Student: An arginine sits beside an aspartate on a helix of our target, a bacterial KTSC domain-containing protein. How does the starting antibody Fv meet it?

Target: MEFPRSSVIKSADYDPEARTLDVTFRTDRRYTYFGVPDHVFDALVTASSAGEYFNTHIRDHYESERH

Starting design: VH: QVQLVQSGAEVKKPGASVKVSCKASGYTFTDYEINWMRQAPGQGLEWMGWIDLDIGMTTYADKFQGRVTFTLDTSISTAYMELSRLRSDDTAVYYCARKLDDSRANYPLRIWGQGTLVTVSS VL: DVVMTQSPLSLPVTLGQPASISCRSSQSLNFDGFPVIVHWYLQKPGQSPQLLIYENSNRASGVPDRFSGSGSGTDFTLKISRVEAEDVGVYYCMQGYPSARTFGQGTKLEIK

A model of the two together, with the target as the first chain:
Amino acid sequence: MEFPRSSVIKSADYDPEARTLDVTFRTDRRYTYFGVPDHVFDALVTASSAGEYFNTHIRDHYESERH
Amino acid sequence: QVQLVQSGAEVKKPGASVKVSCKASGYTFTDYEINWMRQAPGQGLEWMGWIDLDIGMTTYADKFQGRVTFTLDTSISTAYMELSRLRSDDTAVYYCARKLDDSRANYPLRIWGQGTLVTVSS
Amino acid sequence: DVVMTQSPLSLPVTLGQPASISCRSSQSLNFDGFPVIVHWYLQKPGQSPQLLIYENSNRASGVPDRFSGSGSGTDFTLKISRVEAEDVGVYYCMQGYPSARTFGQGTKLEIK
């Protein structure tokens, strides 16, 4: 999933079975977030500001691994 | 080894701006965020926001939105906090801080600068 | 924002006696239903704050084992089993939510 209008998020890929959210930031840093529910990914995709939604609702709420 | 070293004390008049520097050493500067806090004389700590170089994001606490700006000079591993339209109640010690190395969530602030006193007097 | 309320604000203690500091959050859950998580800091006179306890109960490196943290929901506690002269200072709790971090008002610990 591409985020062409976001100044923070370049792309994100969600696996609903694993409940993992892979995020690539505009800095080219890549993170995997674990235990992310479907509705959180859906809200990220539809948010007016994906960066603001991420910072408020995803960051620090889910364990993550930096790549 | 990991250190944050801040610029010296400042005295400013109301309406001016101040820019506090925070120089990092002992770690990869672009891998971590820098938080900014302040503490008015005899009062508690107050979070002003953060700048995260890792993911390229800046967050300002609502109280300071529109008056504070966080900037960087990565060539010298230095973060800056600029506060504009100063008032006498902006007199405080300003701190920069960085998270614990292995924290993945609910970032505790492990590494603190020594603080910078900013005095705003009419 | 999650408001953190500390008690007592002033805590005079006799050397060698235990001390207990309470921190209460205005809500038990952060945005999106995650529990509030608290970190504790000590600011000794004339110094920057230092991390004591993170994620409610974990002691930071170099912190003596007489310090302990506990709590969940809205009630969080920092305990010192035997107060020493070096423990003098102001103790702060902080909830660690990254979009709106908030500190308690501080508890000044003094030796009687």

Tutor: That is Arg59, which faces CDR-H2, while neighbouring Asp60 faces CDR-H3 and CDR-L3. All structures here are modelled, and every statement about binding is a prediction from those models rather than a measurement. Numbering is sequential along each chain, not by an antibody scheme. Binder residues carry VH or VL, and the rest are the target's. Each variant is compared with the working design, the best so far.

Student: What does VH D52F do?

Tutor: It is expected to reduce affinity. The aspartate forms a salt bridge with Arg59, which phenylalanine cannot do. That loss is a likely cause, though the variant has no reliable pose to inspect.

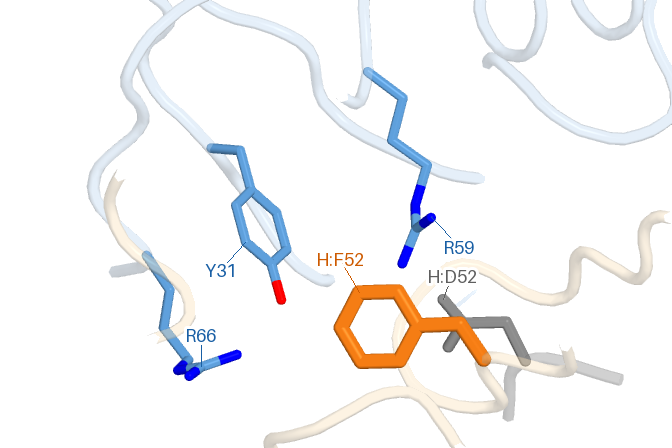
VH D52F near Tyr31, Arg59 and Arg66, with the old side chain gray, the new one orange and target residues blue. Only one of the repeated predictions is pictured each time, with dashes for its possible hydrogen bonds; only those that persist from model to model count as bonds in the text.

Student: And VH I55E, A105R and Y107N together?

Tutor: This variant is predicted to bind far more weakly. VH Ile55 lies against Phe25, Phe54 and Arg59, and the other two residues against Asp60. A charge beside those aromatic rings could be costly, but the new pose is uncertain and no mutation can be blamed individually.

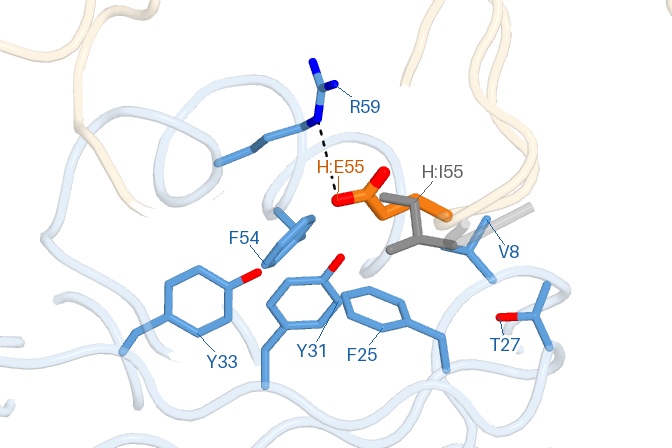
VH I55E among target residues including Phe25, Phe54 and Arg59.

Student: What about VH S103N in CDR-H3?

Tutor: Predicted affinity stays about the same. The serine has no stable contact, whereas asparagine makes a backbone hydrogen bond to Ser64, and VL Arg101 gains a salt bridge to Asp60. These bring no evident benefit, so the starting design stays.

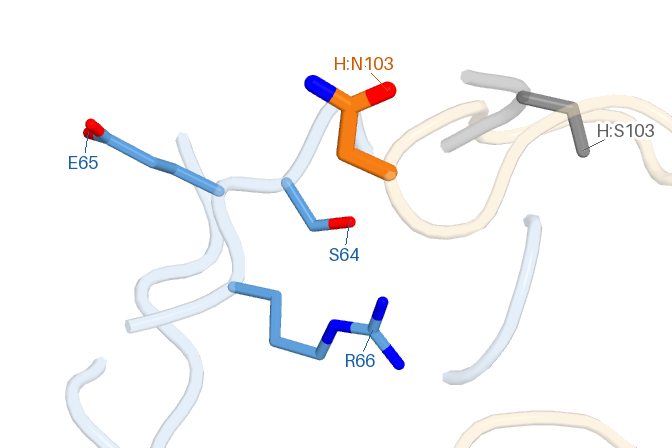
VH S103N beside Ser64, Glu65 and Arg66, with the old binder overlaid on the new pose.

Student: And VH N106G, in the same loop?

Tutor: Binding is expected to be essentially unchanged, and the mutation is set aside. Either residue hydrogen-bonds to Asp60 through its backbone, which needs no side chain.

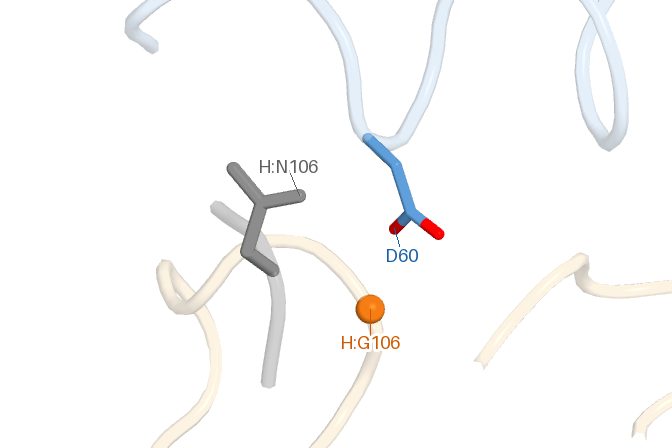
VH N106G next to Asp60.

Student: Suppose VH R104G and A105V come with VL D32N?

Tutor: Again, predicted affinity hardly moves. Glycine gives up a salt bridge to Glu63, valine reaches His61 as well as Asp60, and the asparagine adds hydrogen bonds to Thr56, His57 and His61. Gains and losses may cancel, and none of these is kept.

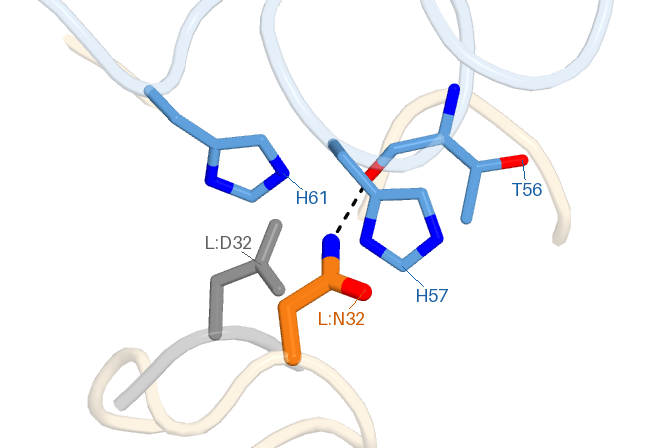
VL D32N with Thr56, His57 and His61.

Student: How do VL G96L, Y97R and P98Q fare in CDR-L3?

Tutor: Together they are expected to enhance affinity, and this becomes the working design. Leucine rests against Asp60, which glycine only grazed. Arginine loses the tyrosine's hold on Thr56, but glutamine now lies against that residue, where proline met Asp60. VH Ala105 also gains contact with Tyr62. A closer fit along the helix may explain it, though the credit belongs to the set.

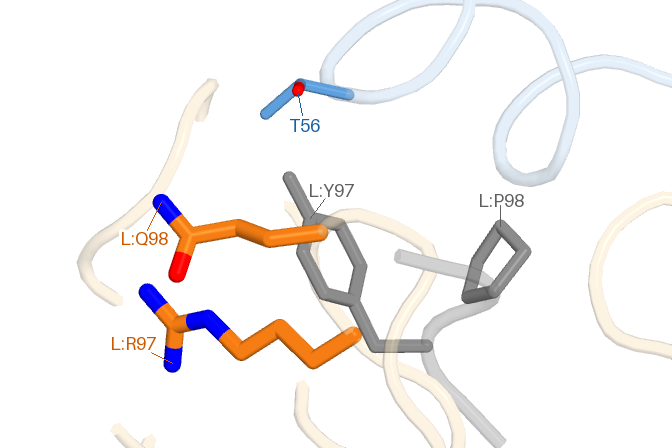
VL P98Q and Y97R near Thr56, with the old binder overlaid on the new pose.

Student: What does VH N106G do on this background?

Tutor: Now it is predicted to bind more tightly, and it is carried forward. Here the asparagine only brushes Asp60, while glycine makes a backbone-to-backbone hydrogen bond with it. VL Gln98 gains a backbone hydrogen bond to His61, although VH Asp54 loses Arg66 and VL Asp32 loses His57. Glycine's flexibility may help the loop settle beside the altered CDR-L3.

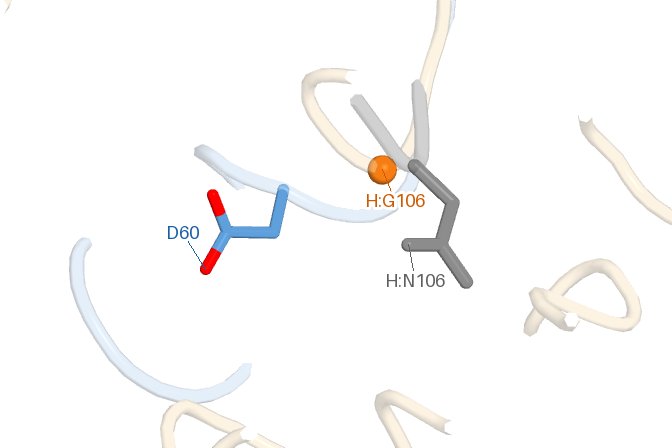
VH N106G and the target's Asp60.

Student: And VL P35S in CDR-L1?

Tutor: It is expected to reduce affinity sharply. Proline only skims His61 and serine makes no lasting contact, but neighbouring VL Phe34 also loses His61. The rigid proline may hold that aromatic ring in place.

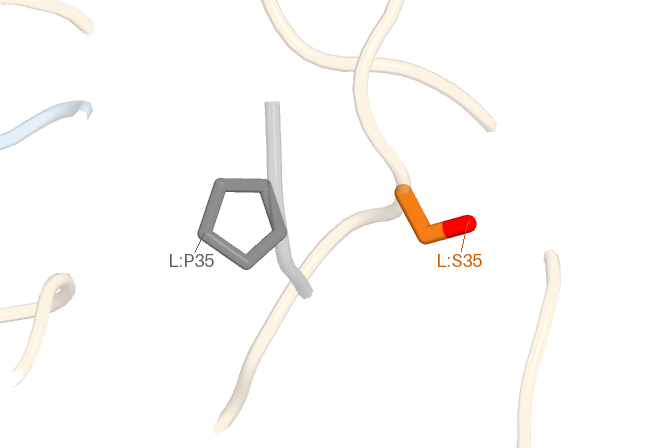
VL P35S, with the old binder overlaid on the new pose and no target residue near enough to draw.

Student: What happens with VH S103N in the current working design?

Tutor: This time it is expected to enhance affinity, so it is kept. Serine and asparagine both lie against Ser64 and pair with its backbone, and VH Tyr107 loses contact with Asp60. The contacts do not explain the gain.

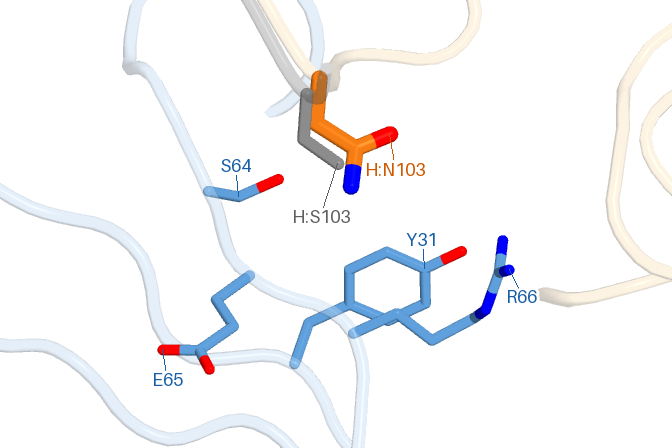
VH S103N with Tyr31, Ser64, Glu65 and Arg66.

Student: How about VL R101H?

Tutor: The variant is predicted to bind much more weakly. Arginine forms a salt bridge with Asp60, despite sitting near the like-charged Arg59. Histidine, shorter and mostly neutral, keeps no stable contact, and new polar contacts elsewhere apparently cannot compensate.

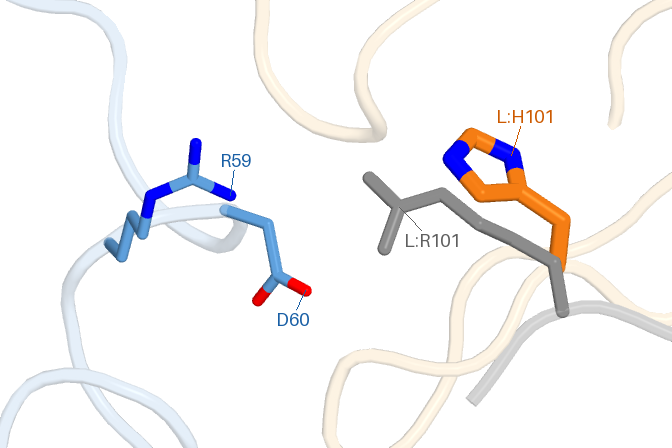
VL R101H near Arg59 and Asp60.

Student: What if CDR-H2 takes VH D52W, L53V and D54E?

Tutor: That is expected to reduce affinity greatly, and no dependable pose emerges. In the working design, VH Asp52 pairs with Arg59, VH Leu53 grazes Thr27, and VH Asp54 pairs with Arg29 while hydrogen-bonding to Thr27 and Tyr31. Added bulk and lost charge probably disrupt this network, but the effects cannot be separated.

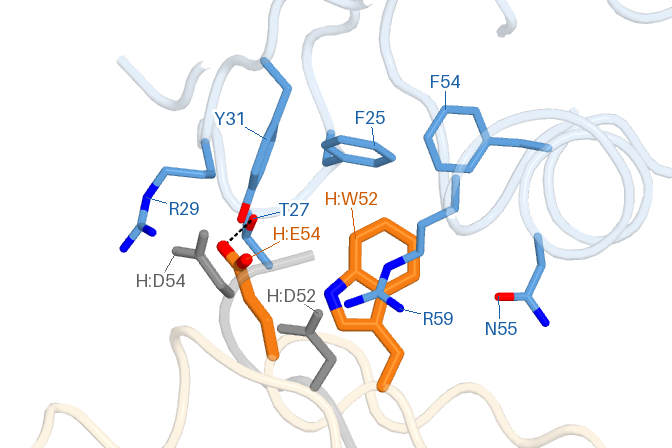
VH D54E and D52W among target residues including Thr27, Arg29, Tyr31 and Arg59.

Student: And VH E33Q in CDR-H1?

Tutor: It is predicted to bind far more weakly. Glutamate only just reaches Arg59, while glutamine hydrogen-bonds to Asp60. However, VH Asp31 loses its salt bridge to Arg29, and VH Tyr107 shifts from Arg59 to Asp60. The negative charge may matter near Arg59 even without close pairing.

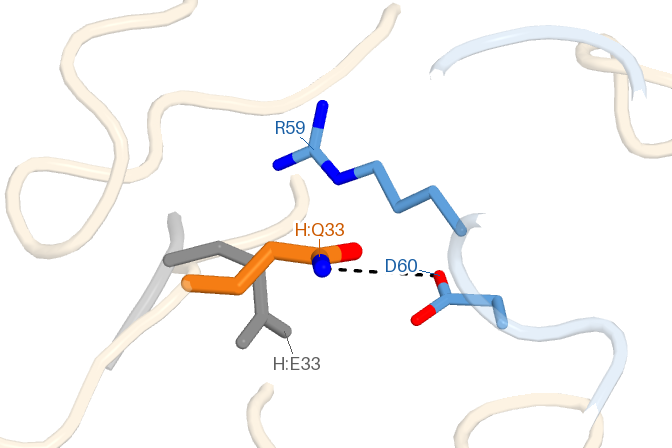
VH E33Q beside Arg59 and Asp60.

Student: What does VH I55L do?

Tutor: It is expected to reduce affinity. Both isomers touch Phe25, Tyr31 and Arg59, so their contacts offer little explanation. Among other shifts, VH Asp54 stops resting against Tyr31, and isoleucine's branching may simply fit better.

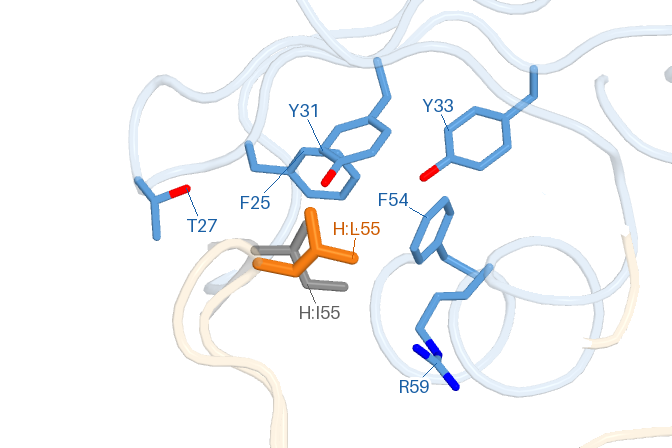
VH I55L among target residues including Phe25, Tyr31 and Arg59.

Student: And next door, VH G56E?

Tutor: Much weaker binding is predicted. Glutamate lies against Thr27, which glycine scarcely reaches, while VH Ala105 loses His61. The CDR-H2 turn may need a backbone shape that favors glycine.

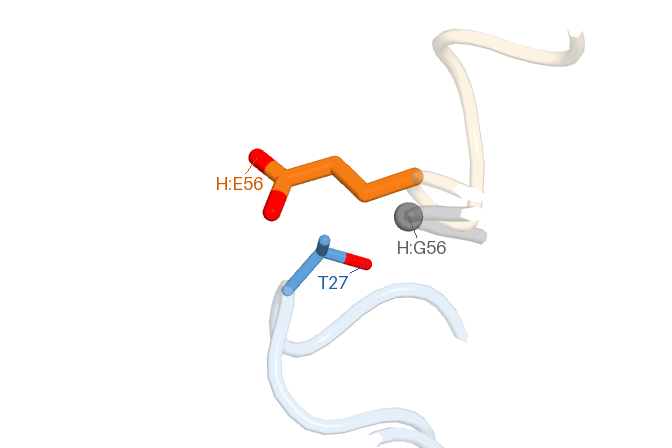
VH G56E next to Thr27.

Student: How does VL R101Y fare?

Tutor: This is expected to reduce affinity substantially. Like histidine, tyrosine loses the Asp60 salt bridge and finds no steady partner, and VL Gln98 again loses its bond to His61. Both results suggest a need for a long, positive side chain.

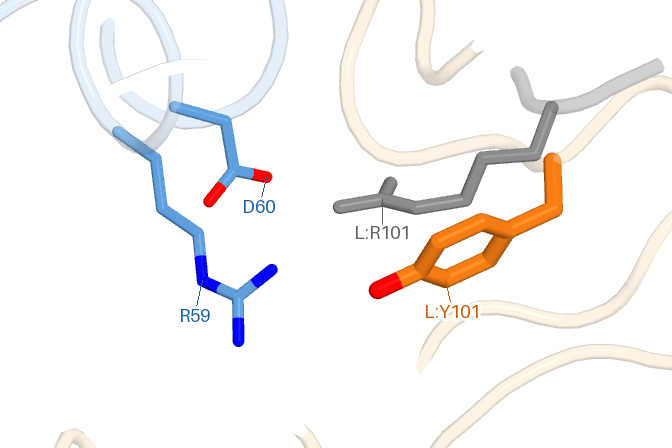
VL R101Y near Arg59 and Asp60.

Student: And VL D32T?

Tutor: It is predicted to bind more weakly. Aspartate merely brushes His39 here, whereas threonine settles against His57 and His61. Meanwhile VH Ala105 loses His61 and VH Lys99 approaches the like-charged Arg66, which may outweigh the new contacts.

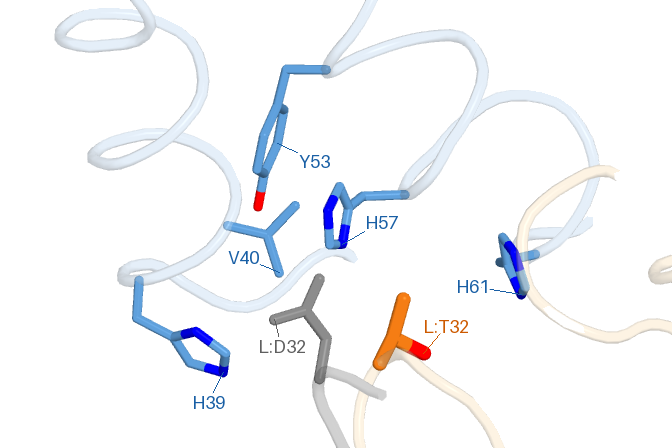
VL D32T among target residues including His39, His57 and His61.

Student: Which design comes out best overall?

Tutor: The one carrying VH S103N and N106G with VL G96L, Y97R and P98Q. It is predicted to bind far more tightly than the start, and its interface is modelled with confidence.

Final design: VH: QVQLVQSGAEVKKPGASVKVSCKASGYTFTDYEINWMRQAPGQGLEWMGWIDLDIGMTTYADKFQGRVTFTLDTSISTAYMELSRLRSDDTAVYYCARKLDDNRAGYPLRIWGQGTLVTVSS VL: DVVMTQSPLSLPVTLGQPASISCRSSQSLNFDGFPVIVHWYLQKPGQSPQLLIYENSNRASGVPDRFSGSGSGTDFTLKISRVEAEDVGVYYCMQLRQSARTFGQGTKLEIK

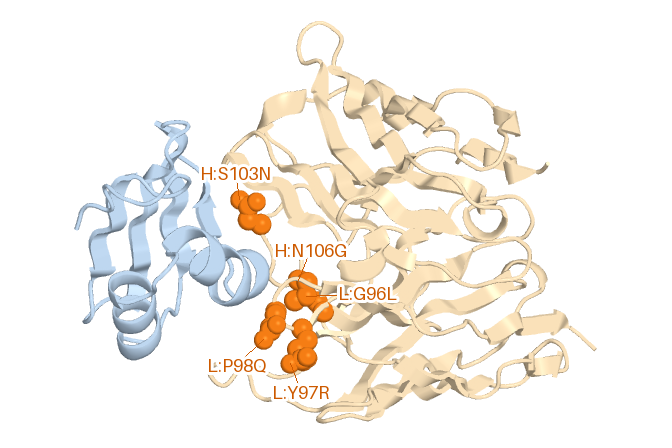
The whole final complex, with the target pale blue, the binder pale orange and side chains that differ from the start as orange spheres.

Student: So what does this target want from a binder?

Tutor: The predictions favor matched charges: VH Asp52 at Arg59 with VH Glu33 nearby, VL Arg101 at Asp60, and VH Asp31 and VH Asp54 toward the Arg29 and Arg66 patch. They favor hydrophobic side chains alongside, with VH Ile55 against Phe25 and Tyr31. In the model, VH Met57 also covers Val8 and Phe54, VH Trp50 and VH Tyr107 flank Arg59, and VL Phe34 meets His61 and Tyr62.

Along the helix, they favor VL Leu96, VL Arg97 and VL Gln98 as a set. VH Gly106 and then VH Asn103, which pair with the backbone of Asp60 and Ser64, help on that background, though neither helps the starting design alone.

They argue against removing the charges around Arg59 and Asp60, swapping VH Ile55 even for leucine, putting threonine at VL position 32, or replacing VH Gly56 or VL Pro35, which hardly touch the target but probably shape the loops that do.